# Substitutions in a minibinder against an archaeal 2'-deoxynucleoside 5'-phosphate N-hydrolase 1

Target sequence: MNRTRRVFFSCSMRGGYSRVKQAELRKIPDMIEELDLELLSRHQTQANFAERESRLTNQQIHDRDYRWLEEADLVIAEITNPSLGVGAEIADAIHLKLPVLAVYKREYEDQISAYIRGKPGVVSRAYSDHGELKERIREFIQQEKPADSKVKSGLASLQFLY

Starting binder, 83 residues: MKLTKEELKQLIIDRAAEAAALKAAGLATEETTPTDIFFELMDMAHDYADETGNKREGQELIQTLIAQFAEKFGPKFVRFAYH

Backbone model:
């Protein structure tokens, strides 16, 4: 019996890079849970998020988020809004050997970090709306099922479809 | 009837003060928390930039928003915006 997989969701809520609105980003956690995944960073959808975060030191935020990465089975990152934090979390996830799906709005494809999209171990996918985004996530989690996968064969043999 | 840049700037200032007053009085609800007001105003600045094509003015409005909420609620309140 496969246990519920745990997801670290990484995104930037910085409005100064206003490619994806905060209202759209805040819907993605629910979408992830609709796919029978456990979201480790559920605090992002709680009321008073900014107020709750303001009570923590920088080190407490880092240590909490890094522990969530260590506990995760996979990472989903929304990378349309530029973010140093998202980039750092992706790099840490790769060092921890986690599966990483990086998603971005198709209309911004030519402005998405080449370094992230070209990083070995990162699966990157465009989407145009939340229906397509949910399908991208569904496809990704089916590829990464641990019980049915060739867990020791690596990524190269079956990834031609993207 | 869309707001001008100056009208939206004034709205940001007024709503930040209102959020602080509601919090101080213990009257904030889920719809009136400083967090939710901040995000609503950020999306309004985003909409302004999209509708006018004026990304520079949209950036200025977002900087005003961040400065106002940092003043009212402390710099750590807006720290998530720099993730």
């Amino acid at each position: 019996m496969n246990r519920t997989r745990r997801v670290f969701f990484s995104c930037s809520m910085r409005g100064g890079y206003s490619r994806v609105k905060q209202a759209e980003l805040r819907k993605i956690p629910d979408m992830i849970e609709e796919l029978d995944l456990e979201l480790l960073s559920r605090h992002q959808t709680q009321a008073n998020f900014a107020e709750r975060e303001s009570r923590l030191t920088n080190q407490q935020i880092h240590d909490r988020d890094y522990r969530w990465l260590e506990e995760a089975d996979l990472v989903i990152a929304e990378i349309t809004n530029p973010s140093l934090g998202v980039g750092a979390e992706i790099a840490d996830a790769i060092h921890l050997k986690l599966p990483v799906l990086a998603v971005y709005k198709r209309e911004y494809e030519d402005q998405i970090s080449a370094y992230i999209r070209g990083k070995p171990g990162v699966v990157s996918r465009a989407y145009s709306d939340h229906g397509e985004l949910k399908e991208r996530i569904r496809e990704f989690i089916q590829q990464e099922k641990p019980a049915d996968s060739k867990v020791k064969s690596g990524l190269a043999s079956l990834q031609f479809l993207y | 009837m869309k707001l001008t840049k100056e009208e939206l700037k004034q709205l940001i200032i007024d709503r930040a003060a209102e959020a602080a007053a509601l919090k101080a009085a213990g009257l904030a609800t889920e719809e009136t928390t400083p967090t939710d007001i901040f995000f609503e105003l950020m999306d309004m600045a985003h909409d302004y930039a999209d509708e006018t094509g004026n990304k520079r003015e949209g950036q200025e409005l977002i900087q005003t928003l961040i400065a106002q909420f940092a003043e009212k609620f402390g710099p750590k309140f807006v720290r998530f915006a720099y993730h």

The site on the hydrolase comprised the loop from M13 to K21 with the helix that follows it, the stretch from T45 to N58, and a patch around S83 and E89. The binder faced it mainly with helices 2 and 4 and its C-terminal residue.

All structures were predicted, and the binding outcomes were computed from them rather than measured. Each mutant was made from, and compared with, the best design so far, called the reference. Substitutions always refer to the binder.

## 1. T35E/K76M

T35E/K76M was predicted to weaken binding. In the reference, T35 on helix 2 lay against target N48 and A50 and hydrogen-bonded to the A50 backbone, while K76 on helix 4 rested on target S54. The mutant could not be placed with confidence. Glutamate may have been a poor replacement for a small hydroxyl-bearing residue so close to the target backbone, but the two effects could not be separated. The starting design remained the reference.

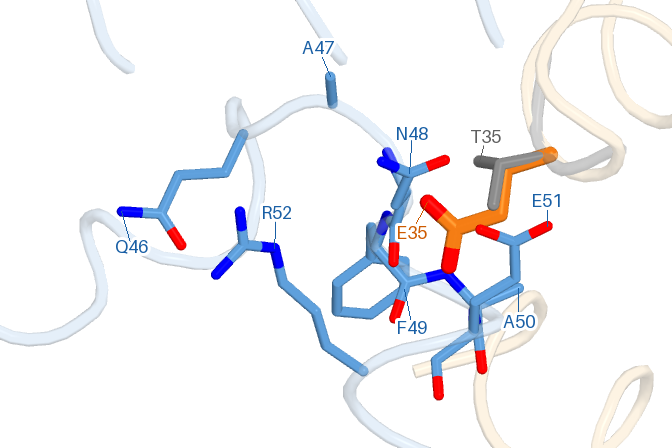
T35E laid onto the reference pose near target N48, A50 and E51, with the old side chain gray, the new one orange and target residues blue. The close-ups each come from a single predicted structure, whose polar contacts are dashed; some don't hold up in repeat predictions, and the text doesn't count them.

## 2. A81V

A81V gave a predicted gain and was carried forward. Alanine and valine at this helix 4 position both only grazed target R14, so the contacts did not explain the improvement. The extra nonpolar bulk may have helped the binder's own packing.

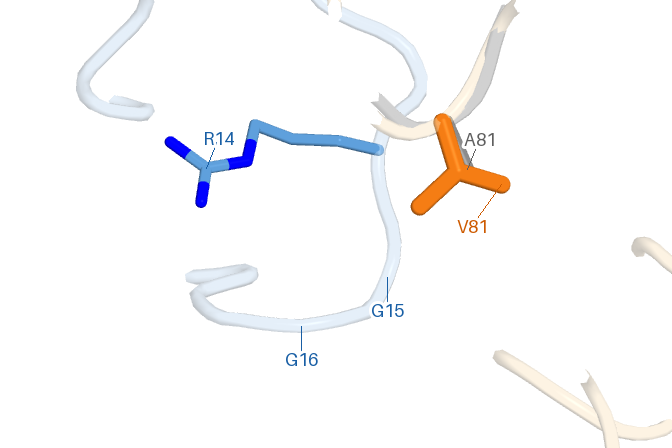
A81V beside target R14, G15 and G16.

## 3. D43K

Predicted affinity decreased sharply with D43K, which was discarded. D43 on helix 2 had packed against target K21 and Q22 and hydrogen-bonded to the backbone of Q22 and A23. Those two residues begin a helix, where exposed backbone NH groups suit a short carboxylate. Lysine cannot accept such bonds and would bring a positive charge toward target K21, which may be why no reliable pose emerged.

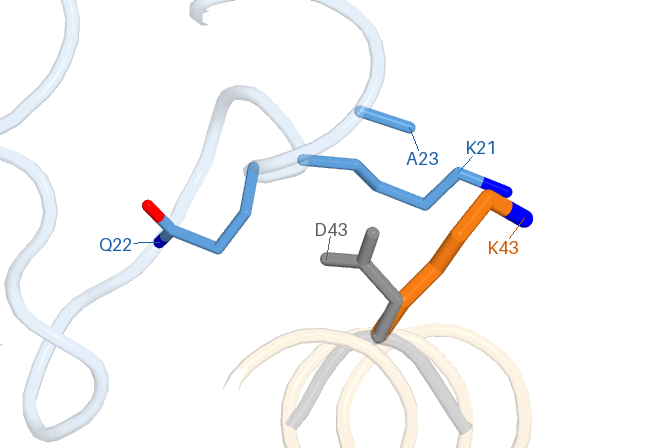
D43K superimposed on the reference pose at target K21, Q22 and A23.

## 4. R79K/F80W

R79K/F80W was computed to be strongly unfavorable and was dropped. On helix 4, R79 had hydrogen-bonded to target N58 and to the backbone of E53 and L56, while F80 sat against target M13, F49 and A50. The mutant's placement was uncertain. Lysine lacks arginine's broad array of donors, and tryptophan needs more room than phenylalanine, so either could have been responsible.

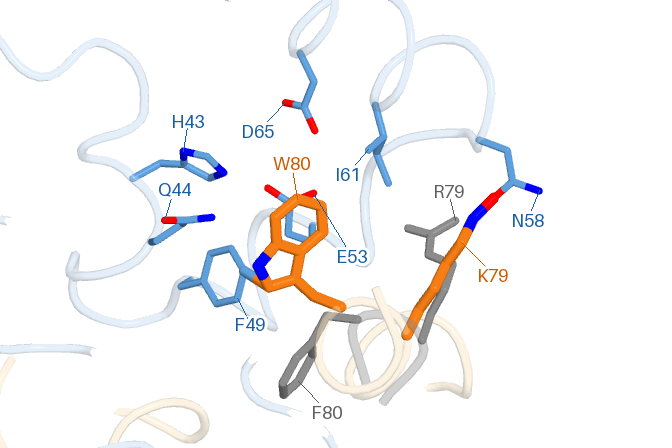
R79K/F80W with target residues including F49, E53, N58 and I61.

## 5. D47E

D47E was predicted to be neutral, leaving the reference unchanged. D47 on helix 2 had formed a salt bridge with target K21, whereas E47 made no consistent contact. Binder D50 took over that bridge, and binder K55 and I66 reached target Y17 and G15. Meanwhile, binder D36 lost its bridge to target R26, and binder M42 and D43 lost packing on target R14 and K21, respectively. These changes apparently offset one another.

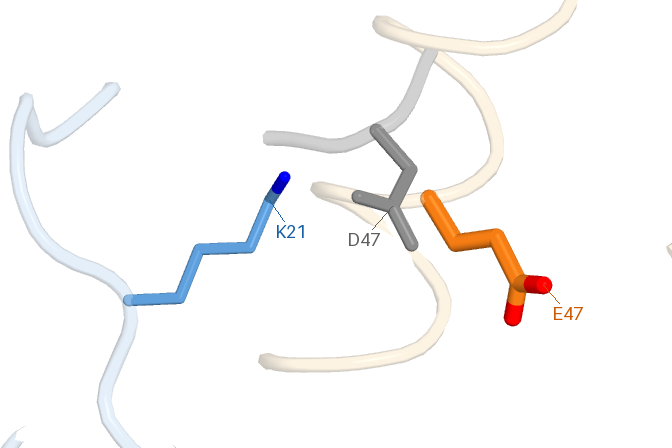
D47E next to target K21.

## 6. R79T

R79T produced a large predicted loss and was not kept. The arginine's hydrogen bonds to target E53, L56 and N58 gave way to a complex with no dependable pose. Threonine is probably too short to reach those partners. As a single substitution, this showed that replacing R79 could be costly even with F80 intact.

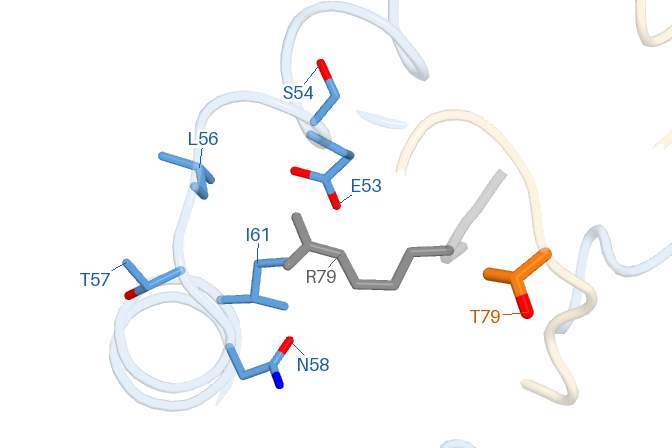
R79T placed on the reference pose, facing target E53, L56 and N58.

## 7. F39S

F39S was predicted to be highly deleterious and was set aside. The F39 ring on helix 2 had packed against target M13, Q22 and R26, and with serine the binder no longer docked convincingly. A small polar side chain would leave the methionine and the aliphatic parts of the other two residues uncovered.

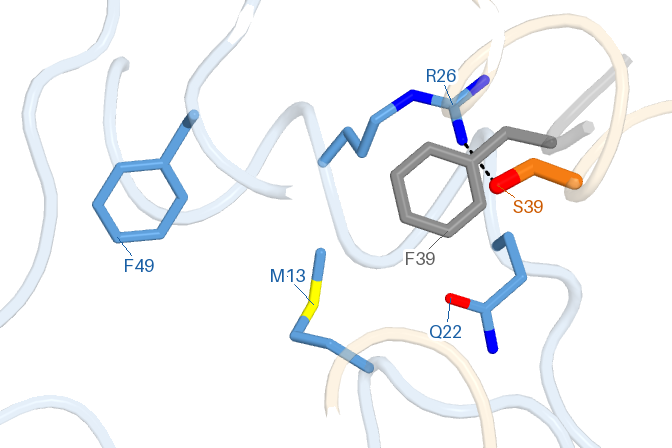
F39S among target M13, Q22, R26 and F49.

## 8. F80L

Predicted affinity decreased with F80L, so phenylalanine stayed. F80 had occupied the nonpolar surface formed by target M13, F49 and A50, and the leucine mutant lacked a trustworthy pose. Because leucine is also hydrophobic, the loss suggested that the size or flat shape of the ring mattered.

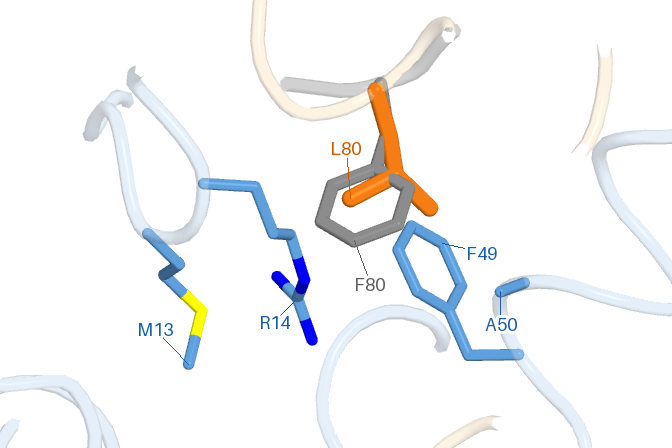
F80L near target M13, R14, F49 and A50.

## 9. D50K/K76R

D50K/K76R was computed to be favorable and became the reference. D50 on helix 2 had no persistent partner, but K50 formed a salt bridge with target E107. R76 rested on target S54 as the lysine had. Elsewhere, binder K55 met target Y17, the V81 backbone hydrogen-bonded to that of target G15, and binder M42 lost contact with G15. The new charge pair was a plausible contributor, although neither substitution was tested alone.

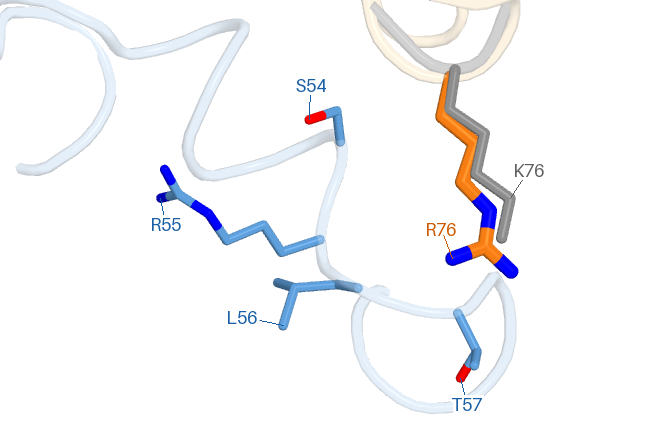
The K76R substitution beside target S54, R55, L56 and T57.

## 10. D36R

D36R was predicted to strengthen binding and was retained. D36 on helix 2 had formed a salt bridge with target R26. R36 instead placed a like charge near R26, but hydrogen-bonded to the backbone of target T45 and packed on A47. Binder D47 gained packing on target K21, while binder T35 and F39 lost packing on target F49 and R26, respectively. The long side chain's new contacts seemingly outweighed the lost bridge and any repulsion.

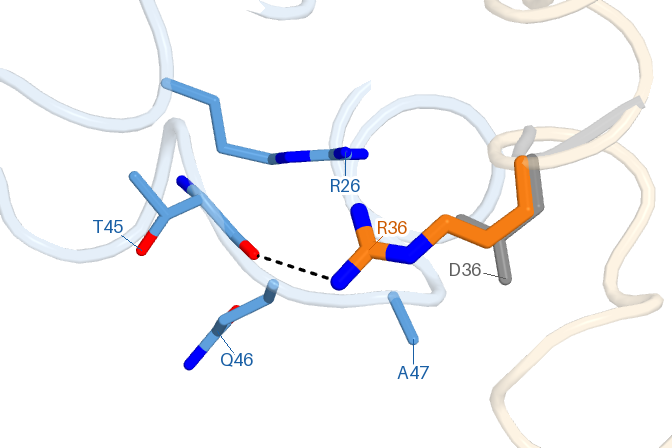
D36R with target R26, T45, Q46 and A47.

## 11. P34E

P34E resulted in a predicted loss and was rejected. P34, at the start of helix 2, had packed against target E51, and glutamate put a second negative charge there. The neighboring binder T35 lost hydrogen bonds to target E51 and the F49 backbone, though it gained packing on F49 and A50. Binder D47 also stopped packing on target K21. Repulsion from E51, or the loss of proline's rigidity, may have unsettled this end of the helix.

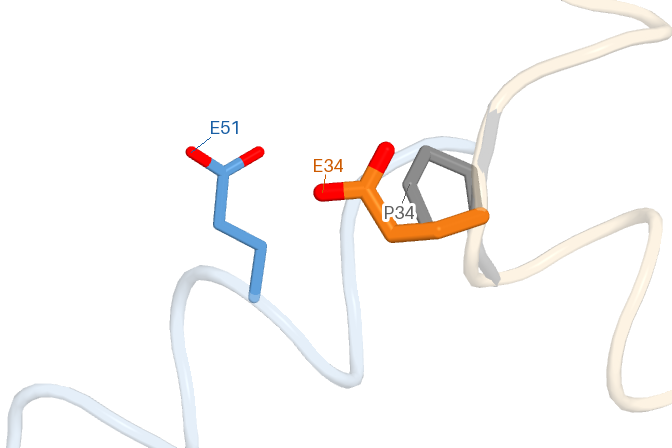
P34E opposite target E51.

## 12. V81Q

V81Q was predicted to weaken binding greatly, and valine was kept. Where V81 had only brushed target R14, Q81 hydrogen-bonded to R14 through its own backbone and also bonded to the backbone of target G15. However, the pose shifted, and binder D43 lost its packing on target Q22 and its bonds to the Q22 and A23 backbone. The longer polar residue appeared to gain local bonds at the expense of more valuable ones.

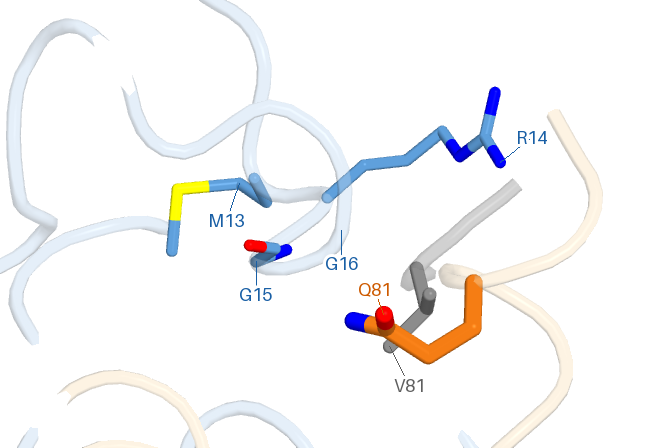
V81Q alongside target M13, R14, G15 and G16.

## 13. I62Y

I62Y was predicted to be beneficial and gave the next reference. Both residues at this helix 3 position packed on target G15 and G16. Glycines leave the backbone exposed, and a flat ring may have covered it better than branched isoleucine. The bridge from binder K50 to target E107, which had lapsed, also returned, while binder D47 lost packing on target K21.

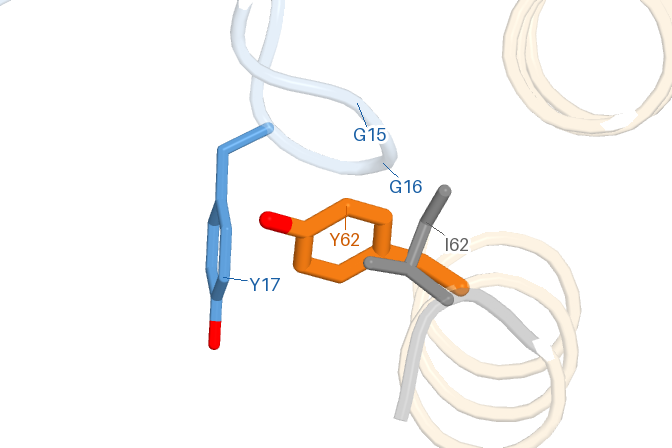
I62Y against target G15, G16 and Y17.

## 14. D43Q

D43Q was computed to be very unfavorable and was not adopted. No credible pose replaced the one in which aspartate bonded to the backbone of target Q22 and A23. Glutamine can accept hydrogen bonds but is longer and uncharged, so polarity alone appeared insufficient at this helix end.

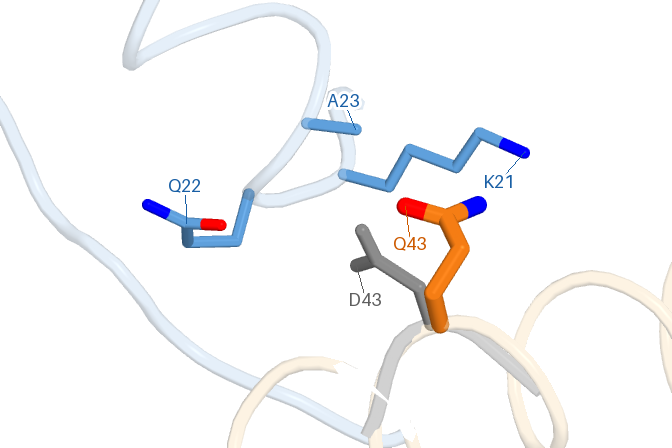
D43Q overlaid on the reference pose by target K21, Q22 and A23.

## 15. H83L

Predicted affinity fell steeply with H83L, so histidine was retained. The binder's C-terminal H83 had hydrogen-bonded to target E89, packed on G85, and used its backbone to bond to target S83, L84 and G85. Leucine kept only the bond to S83. Added packing of binder F39 on target F49 and of binder D47 on target K21 did not compensate. The imidazole's bond to E89 probably helped hold the terminus in position for its backbone contacts.

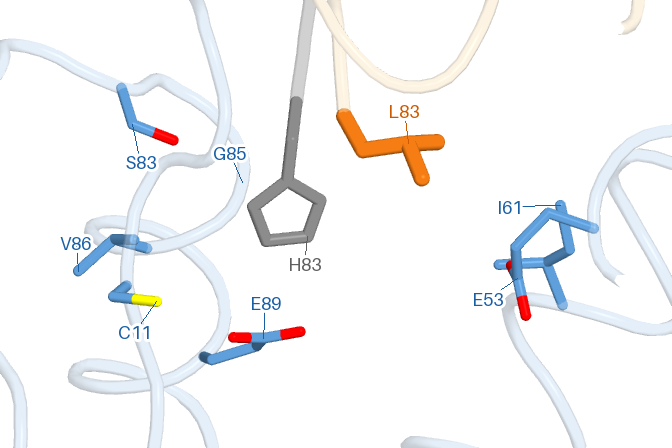
H83L among target residues including S83, G85, V86 and E89.

## 16. D43S

D43S led to a large predicted loss and was discarded. The aspartate's contacts with target K21, Q22 and A23 again gave way to an uncertain pose. Serine is small and often caps helices, but it lacks aspartate's charge and reach. Together with the lysine and glutamine mutants, it pointed to a need for the carboxylate.

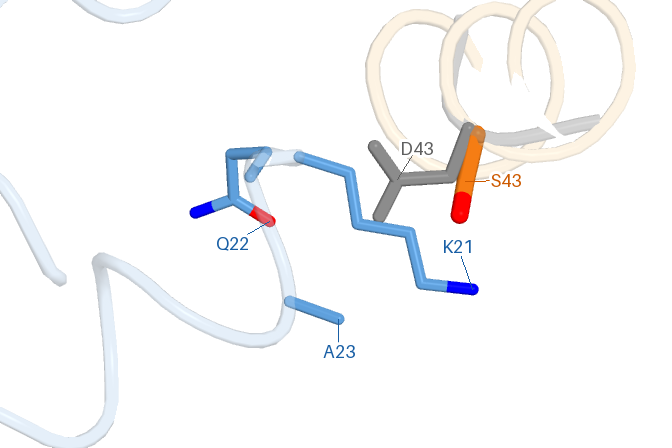
D43S mapped onto the reference pose near target K21, Q22 and A23.

## 17. F77Y

F77Y was predicted to be strongly deleterious, and the reference stood. F77 on helix 4 had packed on target A50 and E51. Tyrosine kept both contacts, reached target S54 and hydrogen-bonded to E51, while binder F39 gained packing on target F49. These contacts did not account for the loss, though partly burying a hydroxyl may have carried a cost.

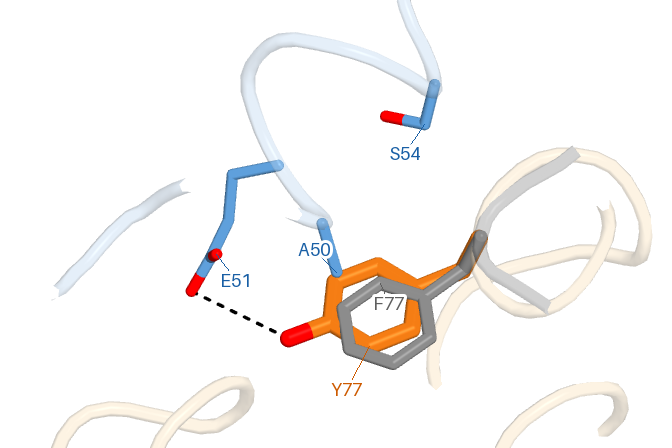
F77Y beside target A50, E51 and S54.

## 18. F39L/M42F

F39L/M42F was computed to be markedly unfavorable and was not carried forward. On helix 2, F39 had packed on target M13 and Q22, and M42 on target R14, G15 and Q22. The mutant had no well-defined pose. Leucine may have underfilled the first site, or a rigid ring may have crowded the loop that flexible methionine had followed, but the pair could not distinguish these possibilities.

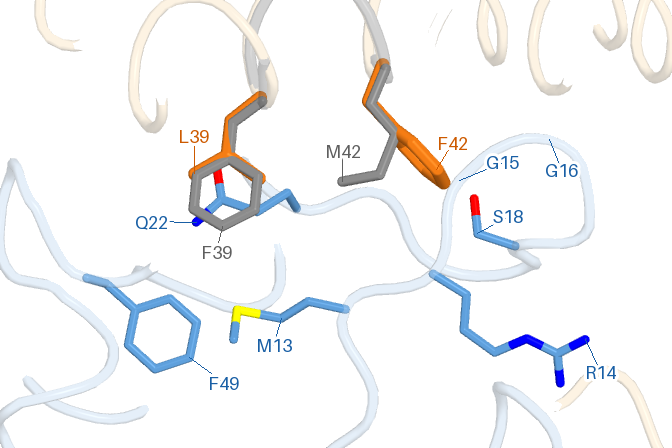
F39L/M42F laid onto the reference pose, with target residues including M13, R14, G15 and Q22.

## The final design

The best design overall was mutant 13, which carried D36R/D50K/I62Y/K76R/A81V. Its interface was confidently modelled, and its predicted affinity was far higher than that of the starting binder.

Final sequence: MKLTKEELKQLIIDRAAEAAALKAAGLATEETTPTRIFFELMDMAHDYAKETGNKREGQELYQTLIAQFAEKFGPRFVRFVYH

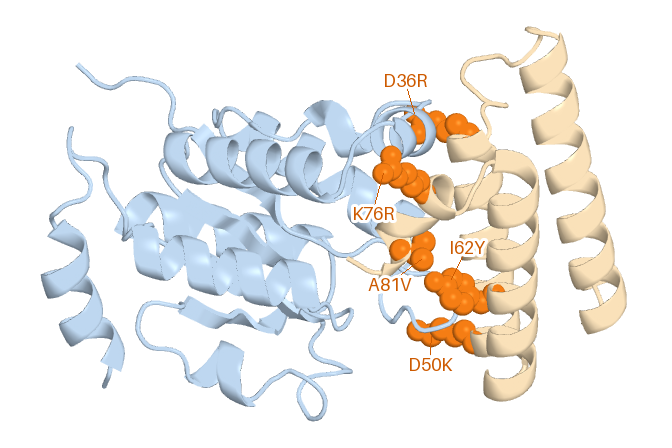
The final complex, with the target pale blue, the binder pale orange and the side chains that differ from the start shown as orange spheres.

## What the predictions favored at this site

The predictions favored three polar anchors on the binder: aspartate at 43 for the helix start at target Q22 and A23, arginine at 79 for target N58 and the E53 and L56 backbone, and histidine at 83 for target E89. They also favored phenylalanine at binder positions 39 and 80, both against target M13, and at 77, against target A50 and E51. Every substitution tried at these six positions came with a predicted loss, even the conservative F80L and F77Y.

The predicted gains lay around this core: arginine at 36 near target A47, tyrosine at 62 over target G15 and G16, and compact, nonpolar valine at 81. Lysine at 50, facing target E107, and arginine at 76 were favored as a pair. Position 47 tolerated either acidic residue, while the evidence for keeping T35 and M42 came only from double mutants.

The predictions argued against glutamate at binder position 34, beside target E51, and against glutamine at 81, which displaced D43. An added hydrogen bond did not ensure a predicted gain, and the favored substitutions all left the existing anchors in place.